Client: The target is an arylamine N-acetyltransferase from Thermoactinomycetaceae: MKRSAYLERIGIKAVKHPDRAFLSLLQENHLLHVPFENLDIPLNRPIRISLPAFYKKIVEQRRGGFCYELNGLFDWLLRECGFVTSRISARVRNPDGSYGREFDHLTLLVHLDQPYLVDVGFGNSCRLPLPLTGEEVEDISGRYRIIPDQIRDHYLLQRQENGDWSTQFRFTTQSYELDAFTEMCEYHQTSPSSNFTQRAMCTIATRDGRITLTSNFLTITRNGQQQKFPISSRQQFDEELLRYFGIRV

The starting design is a 65-residue minibinder: MKVFVKTDKGWAWLDLDDGKFYWVAEDSDDFGPPPEISDEEGLRIAKENMTPEEYEKLLKLYEAR

This is the structural model for those sequences.
């Protein structure tokens, strides 16, 4: 595994001092170059918790992945760049207001002057580091904050929707080894209750919006304006996947 | 194969692989599974939003499933 090859994969020429500015550059560049995708799951290609396997897929084969792969490998890059990090478990909020299980999502804390949440594996989310202070951070993906929950040492990642704050996931600052996520990674690949087993999806940030391809639609968002283009066949899906993501499966 | 019906509020479609109708709102992010709708509702949406020629084609595909 080579740090320089990963930096090239995300369009970064040189390592800089491990501060908030360089962290922001790494996170944003990753999101602009590496898609969130679950394509191996409907193809029945097992995803295993393995940094070498993540590196081969994402860096060498120029694929994306889902949260375990993306944040798992990004953590490695951050550590190679001199950052101090923690892997944390997040419980994703369901539409009915309930939360998923522990390890439902893998995300990262980066310890600088204060802890920052950094996430390159949640799909459409904040593109910048988020302090745990309630400071509002806005980018083209939205307006975000992290506030403490009523339960001590629990935090809520929130996104502003129609003037109101909506919780995306809940987490604690407890650190875990990568292999702690193995069971939930297997769950998301095999359970009919997981959204990841239901259809193919690939999504990537762009400088002016986002491109999302599902089994049913190609959706292009530019400056807050969405266009949907129906996907009528597997052949059309494969053509758009190659055209917009450079991916052949 | 899928046959899509565009409306002013979103999309309906017939999925020929499972023989079911689905719906999604225009502003949906498509991250969750699309809601299934009844055959009666799917055919009504199609009749109201397609040309007669397009509807007849859809109806033939529906009846052949």
């Amino acid at each position: 595994m080579k740090r320089s090859a990963y930096l090239e994969r995300i369009g970064i020429k040189a390592v800089k001092h491990p501060d908030r500015a360089f962290l922001s550059l790494l996170q944003e560049n990753h999101l602009l170059h590496v898609p969130f995708e679950n394509l191996d799951i409907p193809l029945n290609r097992p995803i295993r918790i393995s940094l070498p396997a993540f590196y081969k897929k994402i860096v060498e084969q120029r694929r994306g992945g889902f949260c375990y792969e993306l944040n798992g490998l990004f953590d490695w890059l951050l550590r190679e760049c001199g950052f101090v990090t923690s892997r944390i478990s997040a419980r994703v909020r369901n539409p009915d207001g309930s939360y998923g299980r522990e390890f439902d999502h893998l995300t990262l804390l980066v310890h600088l002057d204060q802890p920052y949440l950094v996430d390159v594996g949640f799909g459409n989310s904040c593109r910048l580091p988020l302090p745990l202070t309630g400071e509002e951070v806005e980018d083209i993906s939205g307006r975000y904050r992290i506030i403490p929950d009523q339960i001590r040492d629990h935090y809520l990642l929130q996104r502003q929707e129609n003037g109101d704050w909506s919780t995306q996931f809940r987490f604690t600052t407890q650190s875990y080894e990568l292999d702690a996520f193995t069971e939930m990674c297997e769950y998301h690949q095999t359970s009919p209750s997981s959204n990841f087993t239901q259809r193919a999806m690939c999504t990537i940030a762009t400088r002016d919006g986002r491109i999302t391809l599902t089994s049913n639609f190609l959706t292009i968002t530019r400056n807050g304006q969405q266009q949907k283009f129906p996907i009528s066949s597997r052949q059309q899906f494969d053509e758009e996947l190659l055209r917009y993501f450079g991916i052949r499966v | 194969m899928k046959v899509f019906v565009k409306t002013d509020k979103g999309w309906a479609w017939l999925d020929l692989d499972d023989g079911k109708f689905y719906w999604v709102a225009e502003d949906s992010d498509d991250f969750g599974p699309p809601p299934e709708i009844s055959d009666e509702e799917g055919l009504r949406i199609a009749k109201e939003n397609m040309t007669p020629e397009e509807y007849e084609k859809l109806l033939k595909l529906y009846e052949a499933r």

How does it sit?

Consultant: Every structure and outcome here is a computed view of the interface, with nothing measured in a lab. The binder's strands lay Phe4, Trp11, Trp13 and Val24 around target Phe217, while binder Lys2 hydrogen-bonds nearby. A binder loop carrying Ser28, Asp30 and Phe31 reaches target Lys228, Arg199 and Met201. We compare each mutant with the template, the best design so far.

Client: Binder Phe4, in the first strand, rests against target Asn216, Phe217, Pro230 and Ile231. Would Phe4Met be preferred over the template?

Consultant: No, the template is predicted to bind better. Methionine keeps Phe217 and Pro230 but loses the other contacts. A flexible chain probably covers this patch less well than a flat ring.

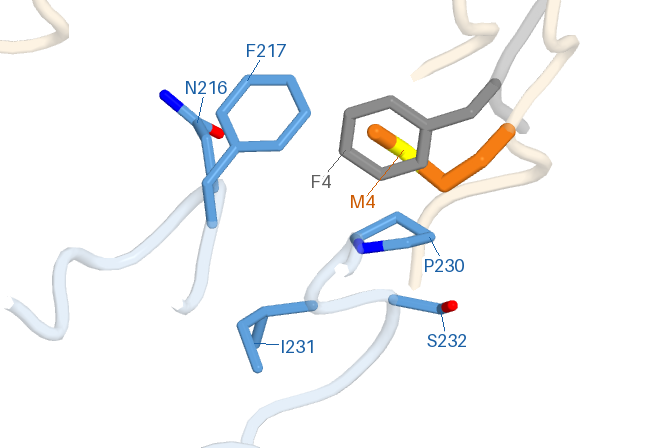
Phe4Met near target Phe217, Pro230 and Ile231, with the old side chain gray, the new one orange and target residues blue. These views use one predicted model apiece and draw its polar contacts as dashes; only those that persist from model to model count as bonds in the text.

Client: Binder Lys2, on that strand, hydrogen-bonds to target Asn216 and the backbones of Ser215 and Ser232. Loop residue Glu26 grazes target Gln226 and Lys228. Does Lys2Glu/Glu26Ala weaken the interaction?

Consultant: Yes, greatly, in the prediction. Glu2 retains only the Asn216 bond, while Ala26 stays peripheral. Glutamate cannot donate to a backbone carbonyl as lysine can, which may contribute, though the substitutions aren't separated.

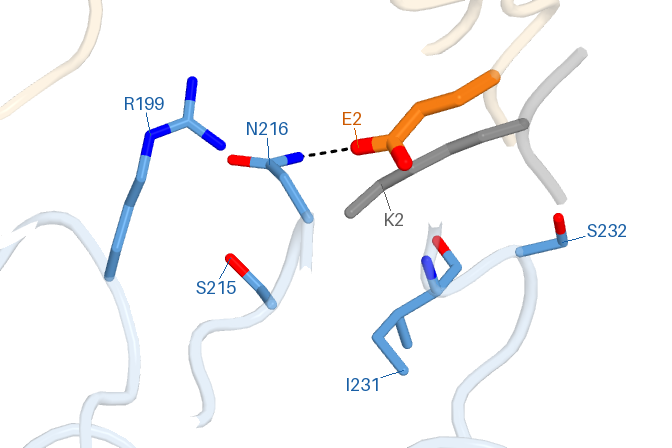
Lys2Glu near target Ser215, Asn216 and Ser232.

Client: Back at binder Phe4, with its ring against target Phe217 and Pro230, is Phe4Gln a downgrade?

Consultant: Yes, a large predicted downgrade, and the binder cannot be placed reliably. A polar amide presumably suits this hydrophobic patch even less than methionine.

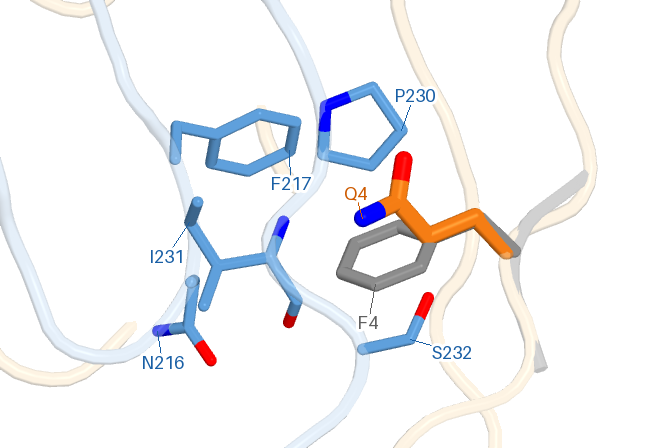
Phe4Gln, overlaid on the earlier design's pose, near target Phe217, Pro230 and Ile231.

Client: Lys2Leu/Pro33Thr replaces the binder's hydrogen-bonding lysine and a loop proline that skims target Asn195. Does it raise, lower or preserve binding?

Consultant: It sharply lowers predicted binding and leaves the pose uncertain. Leucine's side chain cannot hydrogen-bond, but losing proline's rigidity could also matter.

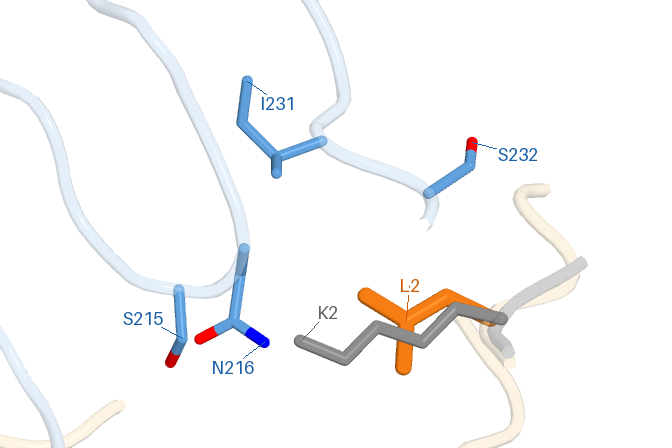
Lys2Leu near target Ser215, Asn216 and Ser232.

Client: Phe4Ile/Ser28Gly changes the binder's ring beside target Phe217 and a loop serine whose backbone bonds to target Lys228. Would it be favored?

Consultant: No, the prediction favors the template. Gly28 keeps the backbone bond, but Ile4 meets only target Pro230 and Ser232. Losing contact with Phe217 is a plausible cost, although glycine may also loosen the loop.

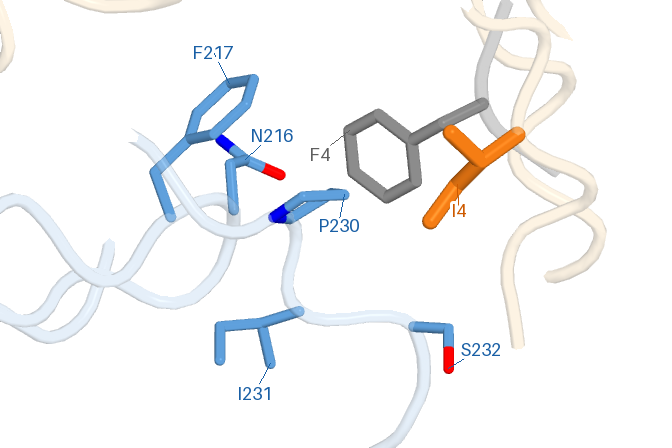
Phe4Ile near target Phe217, Pro230 and Ser232.

Client: Binder Met1 lightly brushes target Ser232 and Ser233, as binder Glu26 does Gln226 and Lys228. Does Met1Tyr/Glu26Lys weaken the interaction?

Consultant: Yes, it is predicted to be much weaker, with no dependable placement. Such slight original contacts don't explain that. Repulsion between the new lysine and target Lys228 is one possibility.

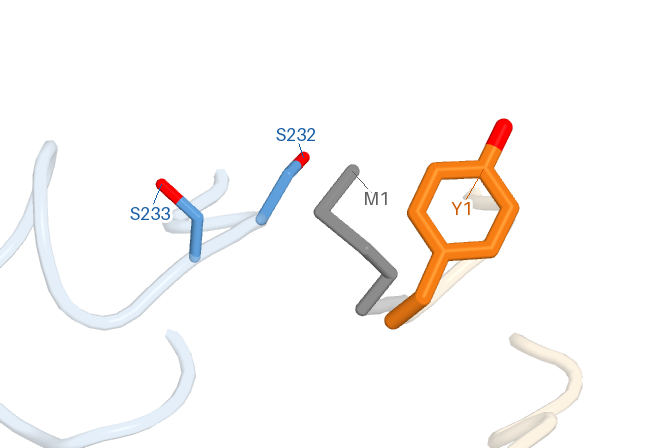
Met1Tyr near target Ser232 and Ser233.

Client: Binder Val24, in the third strand, leans on target Phe217. Should Val24Ala count as a downgrade?

Consultant: No, it is a predicted upgrade, and becomes the template. Alanine still touches Phe217, so the contacts don't explain the gain. Perhaps a smaller side chain lets that ring settle more comfortably.

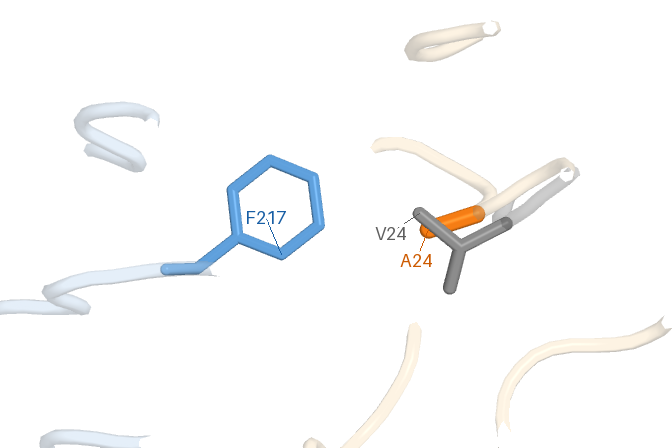
Val24Ala beside target Phe217.

Client: In the binder's loop, Asp27 just reaches target Gln226, and Ser28 has its backbone bond to target Lys228. What does Asp27Gly/Ser28Ala do to binding?

Consultant: It raises predicted binding, so both substitutions join the template. Ala28 keeps the bond, Gly27 grazes Gln226 and Lys228, and binder Phe4 picks up target Asn216, a contact absent from the preceding template. Smaller residues may ease the loop's fit, but neither earns individual credit.

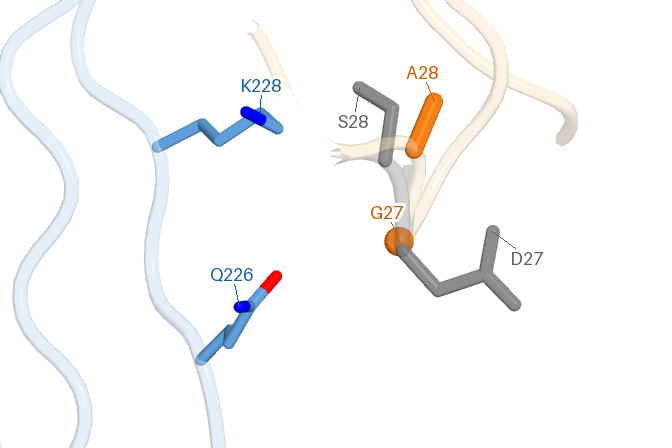
Asp27Gly/Ser28Ala near target Gln226 and Lys228.

Client: Binder Asp30 now forms a salt bridge with target Lys228, hydrogen-bonds to Thr219, touches Phe217 and bonds through its backbone to Arg199. Binder Pro34, further along the loop, skims target Arg199 and Asn216. Would Asp30Tyr/Pro34Phe be preferred?

Consultant: No, the template is predicted to bind far better. Tyr30 lies against target Thr219 and Lys228 without the polar bonds, and Phe34 meets Asn216 and Phe217. The bulky rings may crowd the loop.

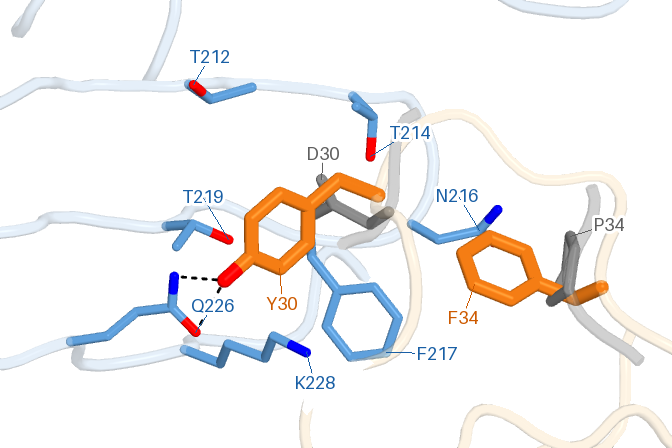
Asp30Tyr/Pro34Phe near target Asn216, Phe217, Thr219 and Lys228.

Client: Binder Met1 now contacts target Ser233, while loop residue Phe31 rests on target Met201 and bonds through its backbone to Arg199. Does Met1Lys/Phe31Ile weaken the interaction?

Consultant: Yes, the modelled interaction is far weaker. Ile31 keeps both contacts, Lys1 only grazes target Ser232, and binder Phe4 loses Asn216. Isoleucine may fill the space less well than a ring, but the contacts don't settle the cause.

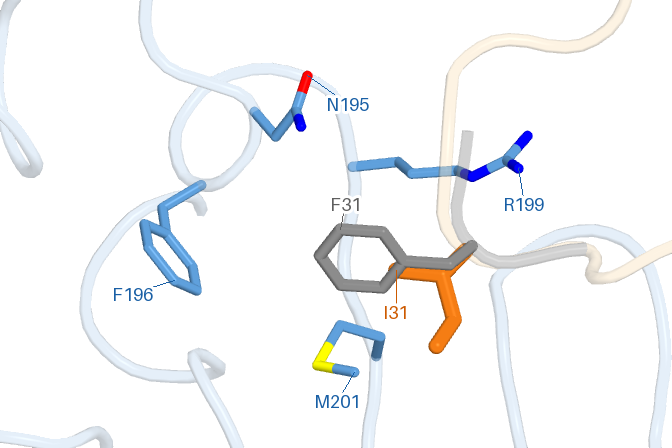
Phe31Ile near target Arg199 and Met201.

Client: Asp30Ser/Pro33Phe replaces the binder's salt-bridging aspartate and a proline now just brushing target Arg199. Is that a downgrade?

Consultant: No, the prediction is an upgrade, and both carry forward. Phe33 lies against target Asn195, Gln198 and Arg199, Ser30 fits against Thr212 and Thr219, and binder Phe31 gains target Arg210. Those additions seem to outweigh losing the salt bridge and Phe4's contact with Asn216.

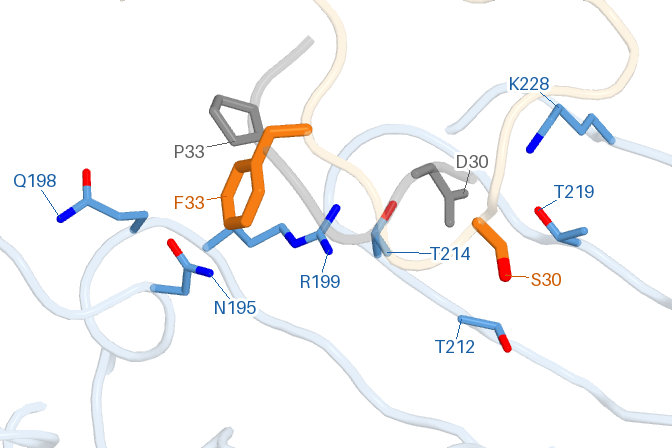
Asp30Ser/Pro33Phe near target Asn195, Gln198, Arg199, Thr212 and Thr219.

Client: With binder Phe33 against target Asn195, Gln198 and Arg199, does the reversion Phe33Pro raise, lower or preserve binding?

Consultant: It lowers predicted binding greatly. Proline only skims Arg199, Ser30 loses both target threonines, and Phe31 loses Arg210. This isolates the ring's value alongside Ser30: it probably covers those polar side chains and steadies the loop.

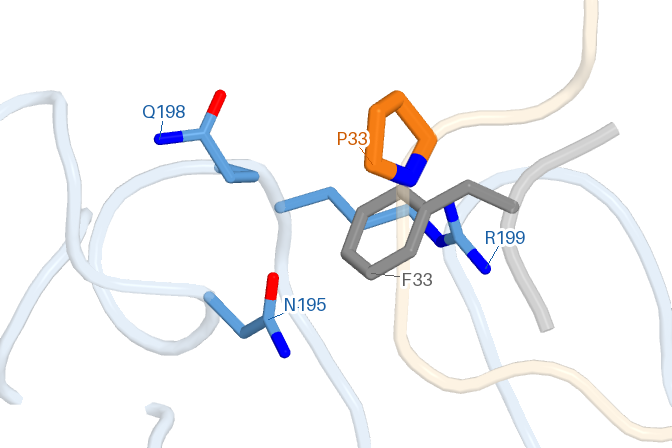
Phe33Pro near target Asn195, Gln198 and Arg199.

Client: The binder's neighboring Gly32 bonds through its backbone to target Arg199. Would Gly32Gln/Phe33Pro, which also replaces that ring, be preferred over the template?

Consultant: No, the template is expected to bind better, though by less than against Phe33Pro alone. Gln32 keeps the bond, while Pro33 makes only glancing contacts. Binder Ser30 gains bonds to target Arg199 and Lys228, perhaps compensating partly, but Ala28 loses its Lys228 bond.

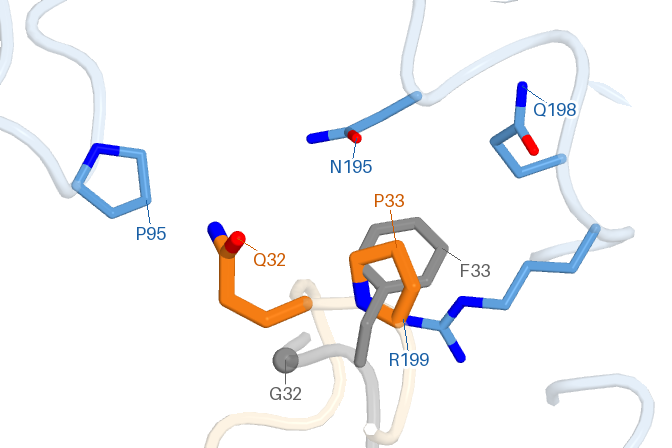
Gly32Gln/Phe33Pro near target Asn195, Gln198 and Arg199.

Client: Does Gly32Gln alone, at that same contact with target Arg199, weaken the interaction?

Consultant: Yes, it is predicted to. The backbone bond survives, and binder Ser30 shifts to hydrogen-bonding with target Arg199 and Thr219. The contacts offer no clear explanation, though glycine may allow a loop shape that suits Phe33 specifically.

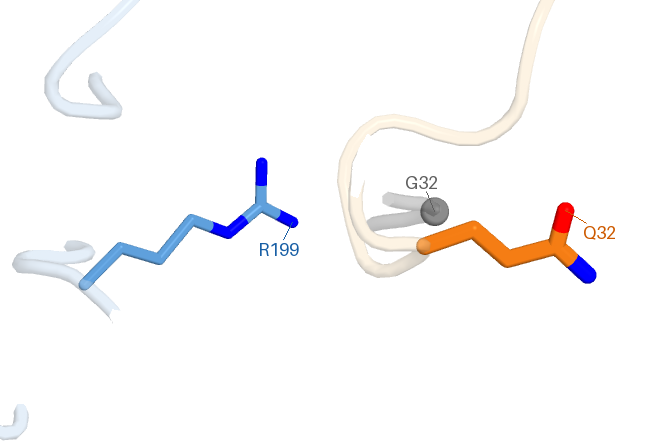
Gly32Gln beside target Arg199.

Client: Binder Trp13, in the second strand, covers target Asn216 and Phe217, while binder Phe33 covers target Asn195, Gln198 and Arg199. Is Trp13Val/Phe33Gln a downgrade?

Consultant: Yes, a large predicted one, with no trustworthy pose. Removing rings from separate patches probably sacrifices too much packing, though their shares are unknown.

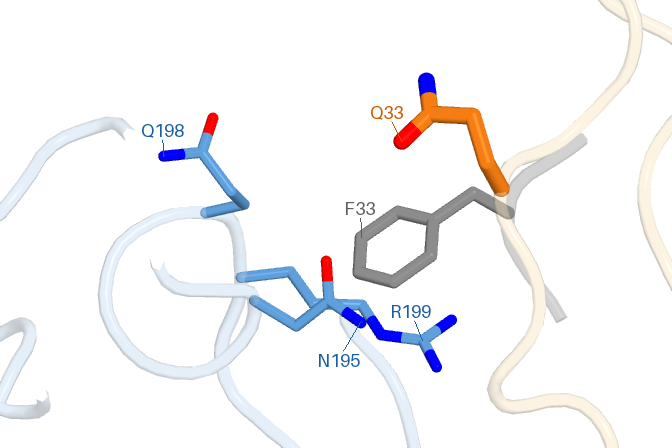
Phe33Gln, overlaid on the earlier design's pose, near target Asn195, Gln198 and Arg199.

Client: Which design is best overall?

Consultant: The one carrying Val24Ala/Asp27Gly/Ser28Ala/Asp30Ser/Pro33Phe, predicted to bind far better than the start, with a confidently modelled interface: MKVFVKTDKGWAWLDLDDGKFYWAAEGADSFGFPPEISDEEGLRIAKENMTPEEYEKLLKLYEAR

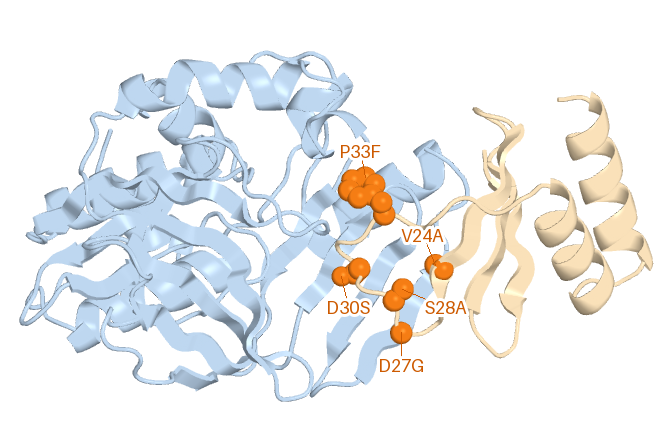
The whole final complex, with the target pale blue, the binder pale orange and side chains differing from the start as orange spheres.

Client: What does this target want from a binder?

Consultant: The predictions favor aromatic cover around target Phe217 and Pro230, supplied by binder Phe4, Trp11 and Trp13, with a small alanine at 24. Binder Lys2 supplies hydrogen bonds beside that patch, although it is never changed alone.

In the binder's loop, they favor small residues at 27, 28, 30 and 32, with backbone bonds to target Lys228 and Arg199. Binder Phe31 lies against target Asn124, Met201, Thr203 and Arg210, and binder Phe33 against Asn195, Gln198 and Arg199. The salt bridge to Lys228 appears dispensable in this arrangement.

They disfavor methionine or glutamine at binder position 4 and, in the final loop, glutamine at 32 or proline at 33. On the weaker evidence of paired substitutions, they also discourage replacing Met1, Lys2, Trp13, Glu26 or Phe31, or putting bulky rings at both 30 and 34.